Q: The target is a bacterial gamma-glutamylcyclotransferase AIG2-like domain-containing protein, or possibly one domain of it: MIKIHYFYFMRVDFMSKTYTEKLFSYGTLRYEKVQIANFGRKMQGQEDVLQGFKLTTIEIKNSAVVATSGDNFHPIISYTGNPSDKVPGIVFTISKEELAQADKYEVSEYKRVNVKLNSGVNAWVYINAQDLYGNNQAKS

The starting minibinder is: GLEELERENQRIERQYLRDIERMKRAREREYRRLMRAARREGGSPEAVYAYYLKAVDDDAHVLGNIFRYHINESWDAYEEALAQQ

Co-folded model of the target and the binder:
């Protein structure tokens, strides 16, 4: 708990972060409310597209996720390999610490993999955990 | 000035403390309800306690992020006003 006379020192933590990670979001992490809840800041990003994946919806019953997003139903993507299947989204540049926070926010229905976007940017993305895509990529 | 910044930050802190207390009470009620169900139905008291601890920690993390966001916005507004003088 922080006493009032120490307020002058609290802002430093956000100003010292190193933003080295790219995260492609097609879901609720694009919402400012969700960004503030998970990262403590609003984020700016760039529009991009992921090919070869198909977007559907999934019902998430965890009340904490519903409370921050305001919606029981969330987008989820699965690999199809079909170049006509495209997922629009936003690429954010975030820190490794923020990526770890995103991992905590995403429920067990999702796994994180690395992909190459239409722009040529390599980015992390959350996909269906049951998907076979990316099984040879990540070790952690 | 600094007095206005301090008053604004105190309001933000009071809201944060209220939100923490509301969250703790809600999670305690949920914990008691789930524990009663587990004892009645032969469930796992250990699993209910582990869920409770994780839920409180996750909620506190979220509330802390919201608090820090508003404090930083309050500081940004003050610094912008100061830079224009």
């Amino acid at each position: 708990m922080i006493k009032i006379h120490y307020f002058y020192f609290m802002r430093v933590d956000f100003m010292s972060k190193t933003y080295t990670e790219k995260l492609f979001s097609y879901g609720t992490l694009r919402y400012e409310k969700v960004q503030i809840a998970n990262f403590g800041r609003k984020m700016q990003g760039q529009e991009d597209v992921l090919q070869g994946f198909k977007l559907t919806t999934i019902e998430i019953k965890n009340s904490a996720v519903v409370a921050t997003s305001g919606d029981n139903f969330h987008p989820i993507i699965s690999y199809t390999g079909n170049p006509s299947d495209k997922v629009p989204g936003i690429v954010f540049t975030i820190s490794k610490e923020e990526l770890a926070q995103a991992d905590k926010y995403e429920v067990s229905e999702y796994k994180r993999v690395n992909v190459k976007l239409n722009s040529g940017v390599n980015a992390w993305v959350y996909i269906n955990a049951q998907d076979l895509y990316g099984n040879n990529q990540a070790k952690s | 000035g600094l007095e206005e910044l301090e008053r604004e930050n105190q309001r933000i802190e009071r809201q944060y403390l209220r939100d923490i207390e509301r969250m703790k009470r809600a999670r305690e009620r949920e914990y008691r309800r789930l524990m009663r169900a587990a004892r009645r139905e032969g469930g796992s008291p250990e699993a209910v306690y582990a869920y409770y601890l994780k839920a409180v920690d996750d909620d506190a993390h979220v509330l802390g992020n919201i608090f820090r966001y508003h404090i930083n916005e309050s500081w940004d507004a003050y610094e912008e006003a100061l830079a224009q003088q």

Where does it sit?

A: Its second helix lies across two target patches, one around Phe7, Arg11 and Phe14, the other from Ile36 to Lys42. Every structure and outcome here is predicted, with no measurements involved.

Q: The first round changes binder asparagine 72 to tryptophan. Asn72 grazes target Arg11 and Phe14. True or false: predicted binding is weaker than at the start.

A: True. Trp72 rests against both, and the pose shifts, adding contacts with target Ile4 and Met10. The bulky ring may force a poorer overall fit, so the starting design remains the incumbent, the best so far.

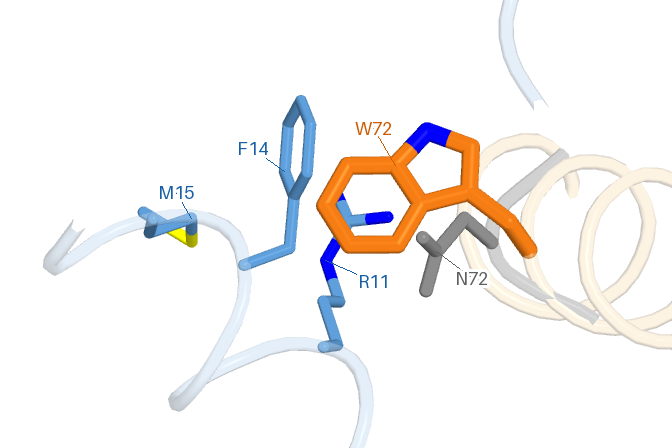
Asparagine 72 to tryptophan, with the old side chain gray, the new one orange, and target Arg11, Phe14 and Met15 blue. These views use one predicted model apiece and draw its polar contacts as dashes; the description keeps to bonds found in a majority of the models.

Q: Binder Tyr69 lies against target Ile36, Gly40 and Lys42, hydrogen-bonding to the lysine. Does tyrosine 69 to tryptophan at least match the incumbent?

A: No, its predicted binding falls short. Trp69 trades target Gly40 for Arg41 and loses the hydrogen bond, suggesting that tyrosine fits this loop better.

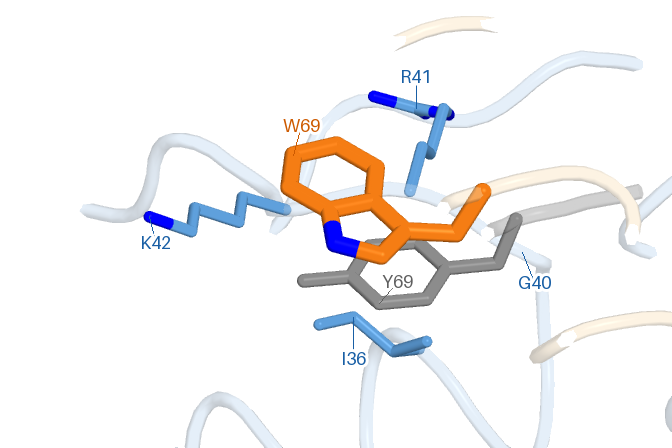
Tyrosine 69 to tryptophan, beside target Ile36, Gly40, Arg41 and Lys42.

Q: Next come asparagine 9 to phenylalanine and alanine 47 to glutamate. Asn9 brushes target Phe7, while Ala47 has no steady partner. Is the pair enhancing, neutral or detrimental?

A: Enhancing for predicted affinity, and both carry forward. Phe9 meets target Ile4 and Phe7, Glu47 skims target Ser63 and Ala64, and a shifted pose brings binder Leu2, Leu5 and Glu6 onto Ile4. Burying that hydrophobic patch may help, though this round cannot separate the changes.

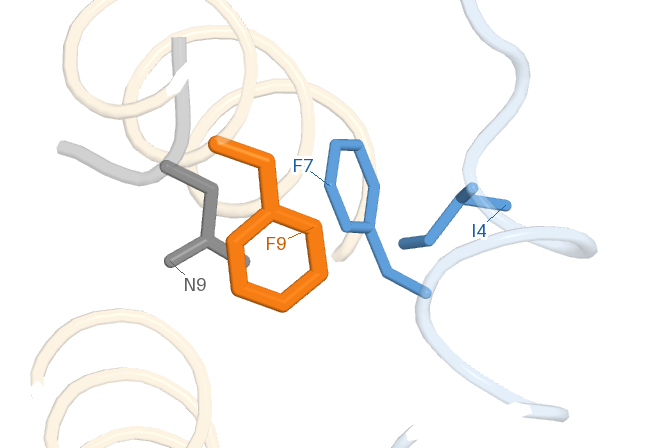
Asparagine 9 to phenylalanine, beside target Ile4 and Phe7.

Q: Binder Tyr69 covers target Ile36, Gly40 and Lys42, while Asn72 now has a backbone hydrogen bond with target Arg11 and touches Phe14. Is tyrosine 69 to threonine plus asparagine 72 to tryptophan bad news?

A: Yes, predicted binding is far weaker. No reliable pose emerges, so the new contacts are unknown. Losing the tyrosine ring may compound the cost of Trp72.

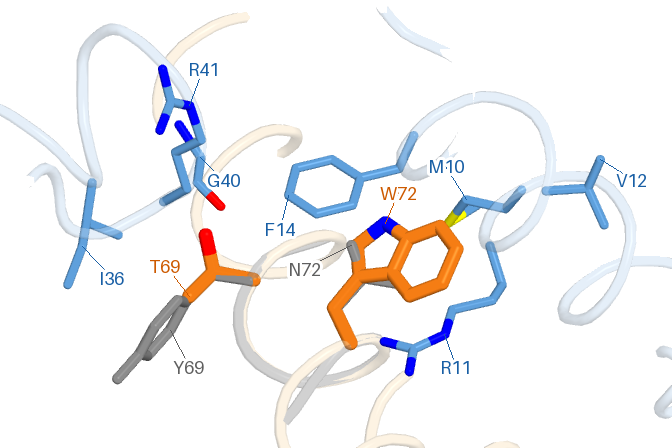
Tyrosine 69 to threonine and asparagine 72 to tryptophan, overlaid on the earlier pose near target Arg11, Phe14, Ile36 and Gly40.

Q: Take asparagine 72 to glutamine, at that same contact with target Arg11 and Phe14. True or false: modelled binding weakens.

A: True. Gln72 only grazes target Phe7 and Arg11. Binder Glu13 gains hydrogen bonds to the backbone of target Met1 and Ile2, while binder Leu2 leaves Ile4. The extra methylene probably spoils the fit that allows asparagine's hydrogen bond.

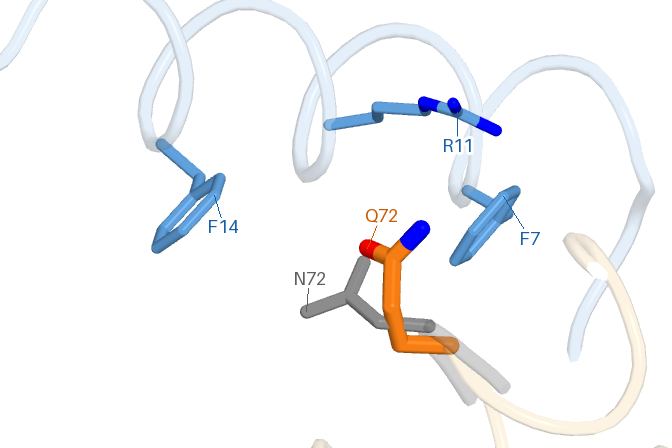
Asparagine 72 to glutamine, beside target Phe7, Arg11 and Phe14.

Q: Binder Glu79 forms a salt bridge with target Arg11. Does glutamate 79 to leucine clear the incumbent's bar?

A: It matches it in predicted binding, and ties leave the incumbent in place. Leu79 hardly reaches Arg11, and contacts with target Tyr105 and Phe39 drop away elsewhere. The bridge seems dispensable, perhaps because binder Asp76 also pairs with that arginine.

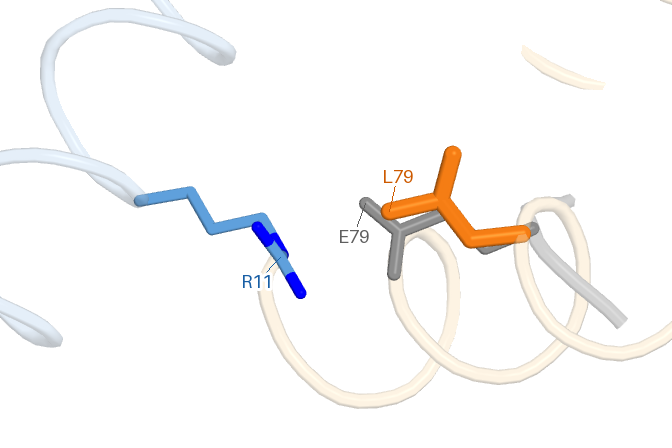
Glutamate 79 to leucine, beside target Arg11.

Q: Binder Phe9 sits on target Ile4 and Phe7. Is phenylalanine 9 to leucine bad news?

A: Neither good nor bad, by prediction. Leu9 keeps only Phe7, amid gains and losses elsewhere. A smaller hydrophobic side chain apparently serves too, but Phe9 stays.

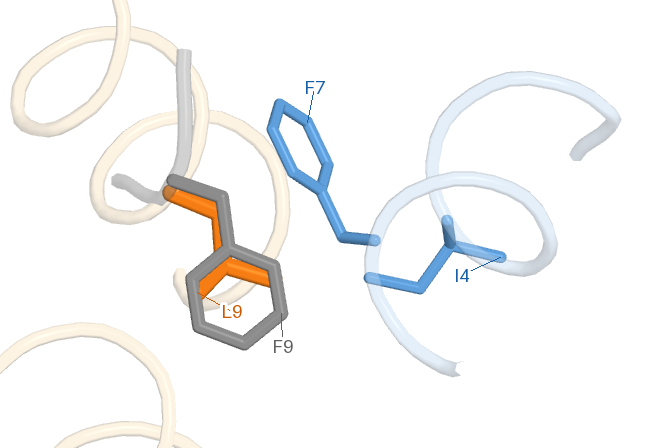
Phenylalanine 9 to leucine, beside target Ile4 and Phe7.

Q: Binder Ile71 contacts target Phe7 and Met10. How would you classify isoleucine 71 to valine?

A: As enhancing for computed affinity, so Val71 joins the incumbent. It touches the same two residues, leaving the gain unexplained by contacts. One less carbon might let the helices settle more comfortably.

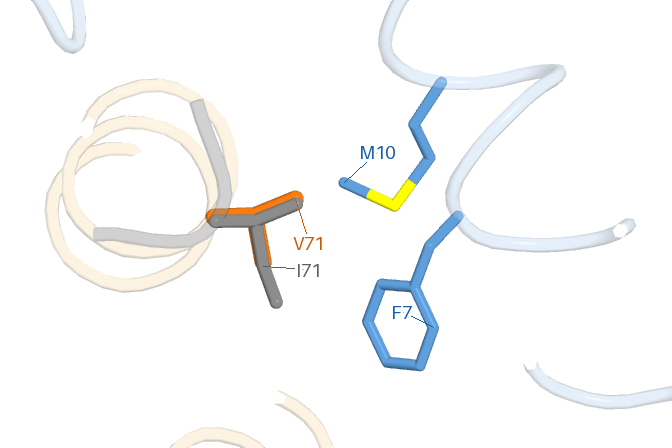
Isoleucine 71 to valine, beside target Phe7 and Met10.

Q: This round pairs leucine 5 to isoleucine with glutamate 47 to histidine. Leu5 now skims target Ile4, and Glu47 skims target Ala64 and Val65. Is the variant at least as good?

A: Yes, it draws level in predicted binding, without being kept. Ile5 has no steady contact, His47 brushes target Ser63 and Ala64, and binder Glu13 reaches target Phe7. Such light contacts probably leave little to lose.

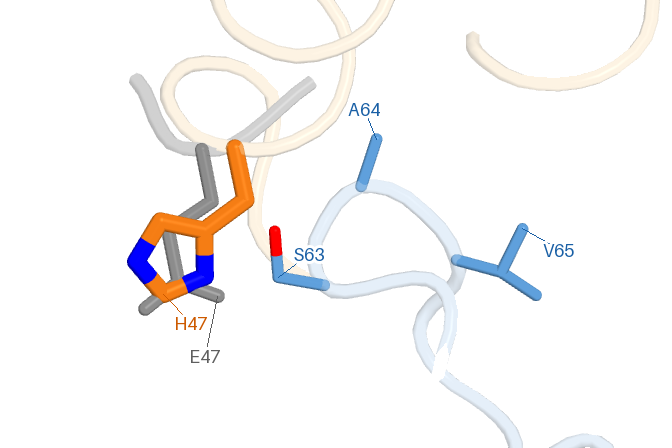
Glutamate 47 to histidine, beside target Ser63, Ala64 and Val65.

Q: Binder Asn72 now makes backbone and side-chain hydrogen bonds with target Arg11 and leans on Phe14. Does asparagine 72 to tyrosine hurt?

A: Yes, expected affinity drops. Tyr72 presses against target Met10, Arg11 and Phe14, but the hydrogen bonds vanish. Added bulk seems a poor substitute for a compact polar fit.

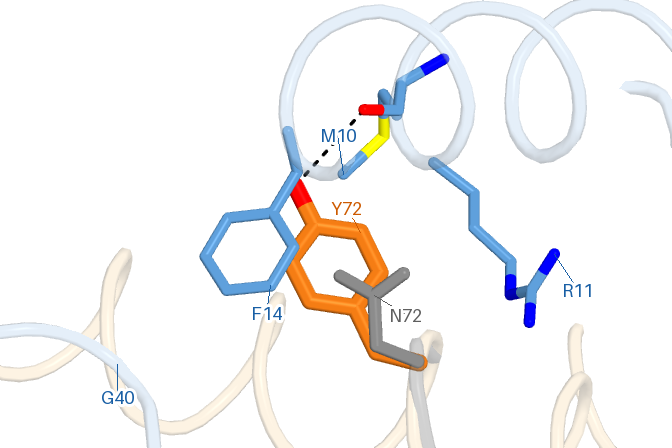
Asparagine 72 to tyrosine, beside target Met10, Arg11, Phe14 and Gly40.

Q: Glutamate 47 to alanine restores the original residue where Glu47 grazes target Ala64 and Val65. True or false: predicted binding loosens.

A: False, it is roughly equal, and Glu47 stays. Ala47 brushes target Asn62, Ser63 and Ala64, and binder Val48 meets Ala64. This points to Phe9 as the likelier source of their earlier joint gain.

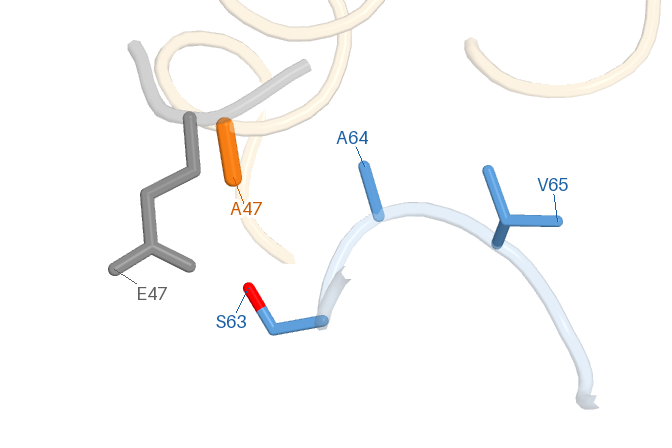
Glutamate 47 to alanine, beside target Ser63, Ala64 and Val65.

Q: Binder Asp58 rests against target Tyr105. Does aspartate 58 to lysine measure up to the incumbent?

A: Yes, it surpasses it in predicted affinity and carries forward. Lys58 still lies on Tyr105, and binder Glu47 gains a hydrogen bond to target Ser63. Lysine's hydrocarbon stretch plausibly suits an aromatic ring better than a short carboxylate does.

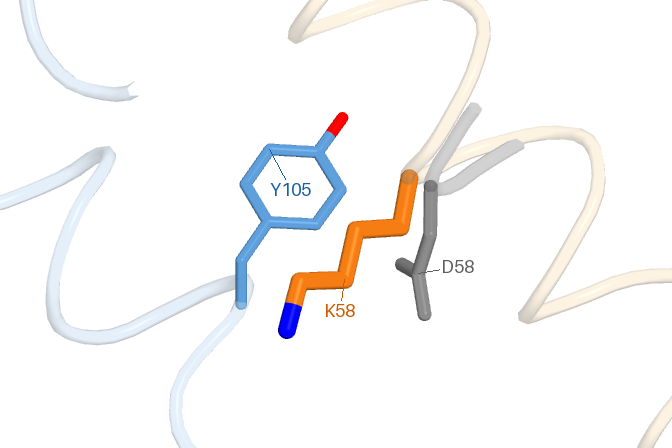
Aspartate 58 to lysine, beside target Tyr105.

Q: Binder Glu13 touches target Ile2. Is glutamate 13 to aspartate enhancing, neutral or detrimental?

A: Neutral, as modelled. Asp13 keeps both the contact and the charge, so exact length seems unimportant here.

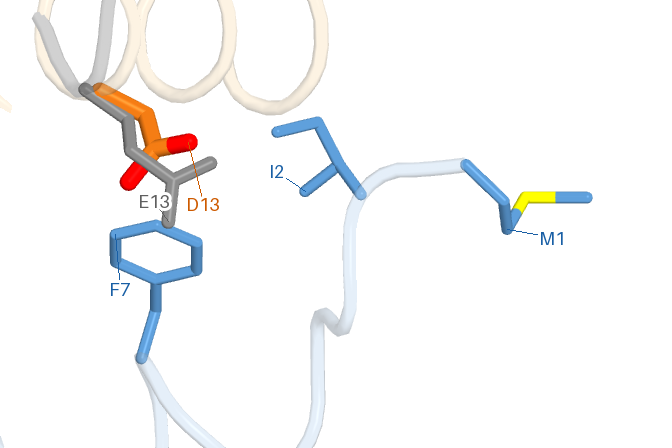
Glutamate 13 to aspartate, beside target Met1, Ile2 and Phe7.

Q: Binder Glu6 contacts target Ile4, and binder Gln10 has no stable partner. Is glutamate 6 to isoleucine with glutamine 10 to methionine bad news?

A: No, predicted binding hardly moves. Ile6 contacts target Met1 instead, and the new methionine finds no partner. The added hydrophobic surface probably stays too exposed to help.

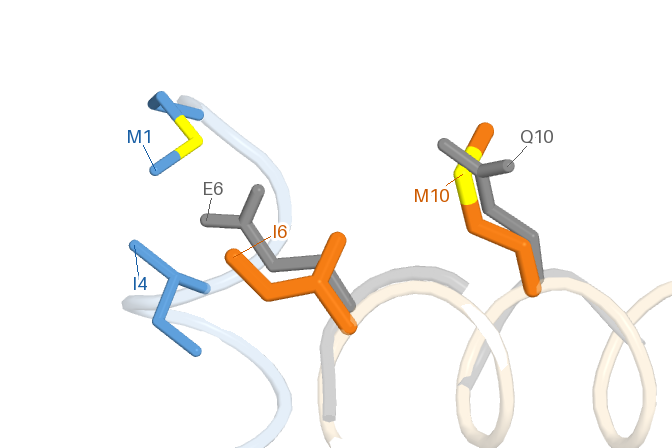
Glutamate 6 to isoleucine and glutamine 10 to methionine, beside target Met1 and Ile4.

Q: Now take glutamate 13 to methionine with asparagine 65 to glycine. Glu13 touches target Ile2; Asn65 hydrogen-bonds to the backbone of target Ala37 and Asn38 and nestles against Ala37, Phe39 and Gly40. True or false: computed binding is weaker.

A: True. Met13 moves to target Phe7, and Gly65 only skims target Ile36 and Gly40, although binder His61 picks up the Asn38 backbone. Losing asparagine's bonds is a likely cause, and glycine also destabilizes helices, but neither change is tested alone.

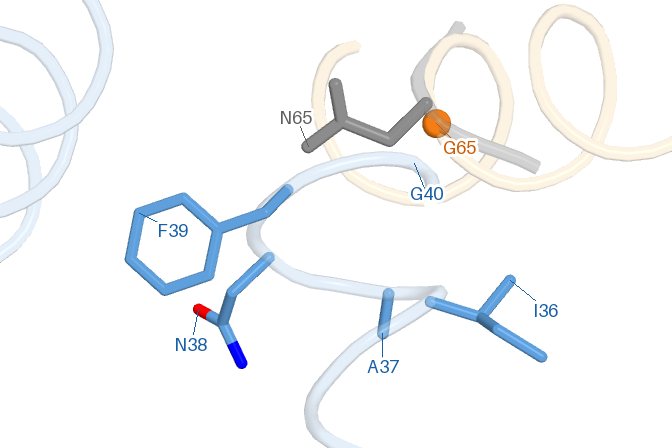
Asparagine 65 to glycine, beside target Ile36 through Gly40.

Q: Binder Lys58 lies on target Tyr105. Does lysine 58 to leucine meet the incumbent's standard?

A: Yes, modelled affinity matches, though Lys58 stays. Leu58 keeps Tyr105, while binder Glu47 loses target Ala64. The earlier gain therefore seems to come from replacing aspartate with more hydrocarbon, with no need for a positive charge.

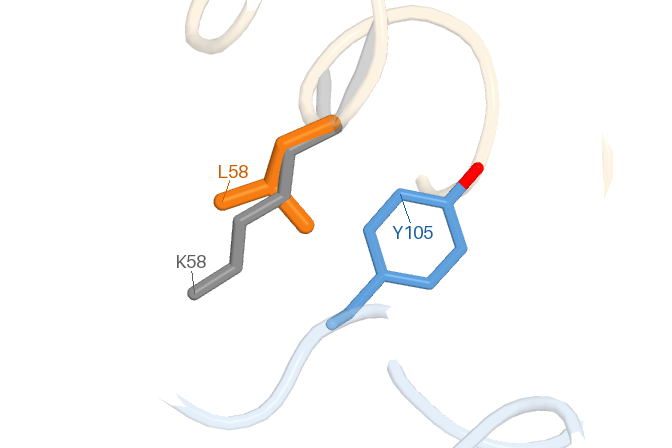
Lysine 58 to leucine, beside target Tyr105.

Q: Binder Leu34 meets target Val65. How does leucine 34 to valine classify?

A: As neutral for predicted affinity. Val34 holds the contact, though binder Glu47 slips off target Ala64. Either aliphatic side chain appears sufficient.

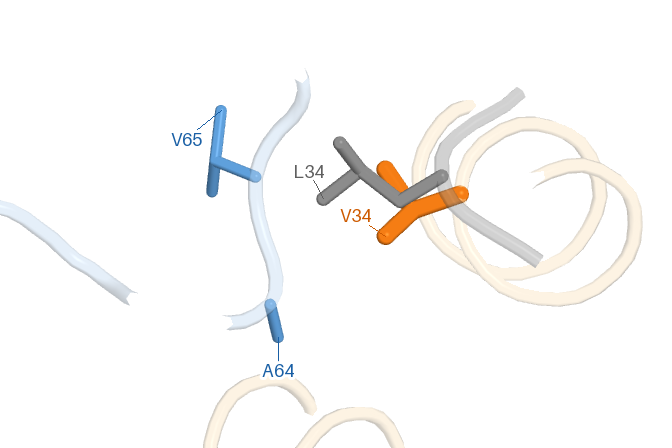
Leucine 34 to valine, beside target Ala64 and Val65.

Q: Binder Phe67 lies against target Phe7 and Met10, and Tyr69 against target Ile36, Gly40 and Lys42. Is phenylalanine 67 to tyrosine with tyrosine 69 to valine bad news?

A: Yes, expected binding is much weaker. Tyr67 has no steady contact, and Val69 misses Lys42. Binder Val71 also loses target Met10, and Asn72 loses target Phe14 and a hydrogen bond to Arg11. A hydroxyl may be unwelcome in the hydrophobic patch, and valine too short for the loop, but their shares cannot be separated.

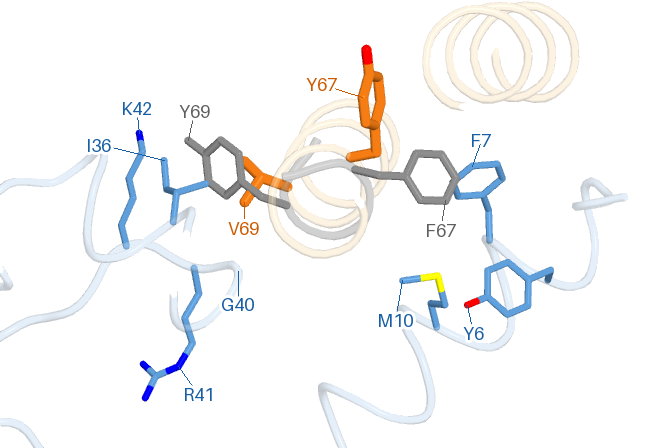
Tyrosine 69 to valine and phenylalanine 67 to tyrosine, beside target Phe7, Met10, Ile36, Gly40 and Lys42.

Q: Which design is best overall?

A: The one combining asparagine 9 to phenylalanine, alanine 47 to glutamate, aspartate 58 to lysine and isoleucine 71 to valine. Its predicted binding is far better than the starting design's, and its interface is modelled with confidence: GLEELEREFQRIERQYLRDIERMKRAREREYRRLMRAARREGGSPEEVYAYYLKAVDKDAHVLGNIFRYHVNESWDAYEEALAQQ

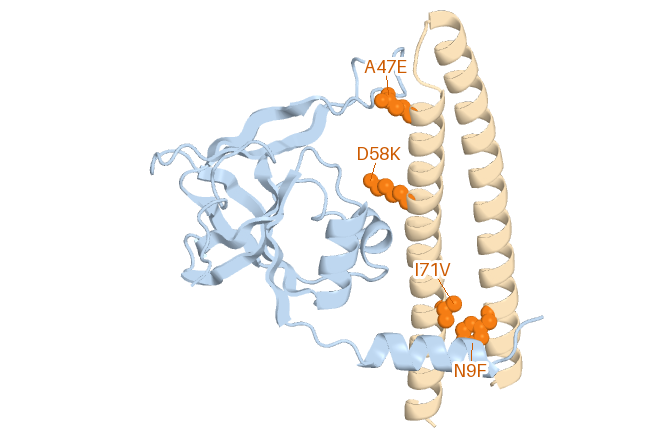
The final complex, with the target pale blue, the binder pale orange, and side chains that differ from the start as orange spheres.

Q: What does this target want from a binder?

A: The predictions favor hydrophobic cover for target Ile4, Phe7 and Met10, supplied by phenylalanine or leucine at binder position 9, Phe67, a compact Val71 and Trp75. Target Arg11 takes polar partners, Asn72 and Asp76, with Glu79 optional. Along target Ile36 to Lys42, the favored design keeps Asn65 for backbone hydrogen bonds and Tyr69 for its ring. Against target Tyr105, position 58 does better with lysine or leucine than with aspartate. Trp75 and Asp76 are never varied, so their roles rest on contacts alone.

The predictions tolerate the substitutions tried at binder positions 5, 6, 10, 34 and 47. They argue against enlarging Asn72, placing tryptophan at 69, and the paired changes that remove Asn65, Phe67 or Tyr69. Here, extra contacts alone do not ensure better predicted binding.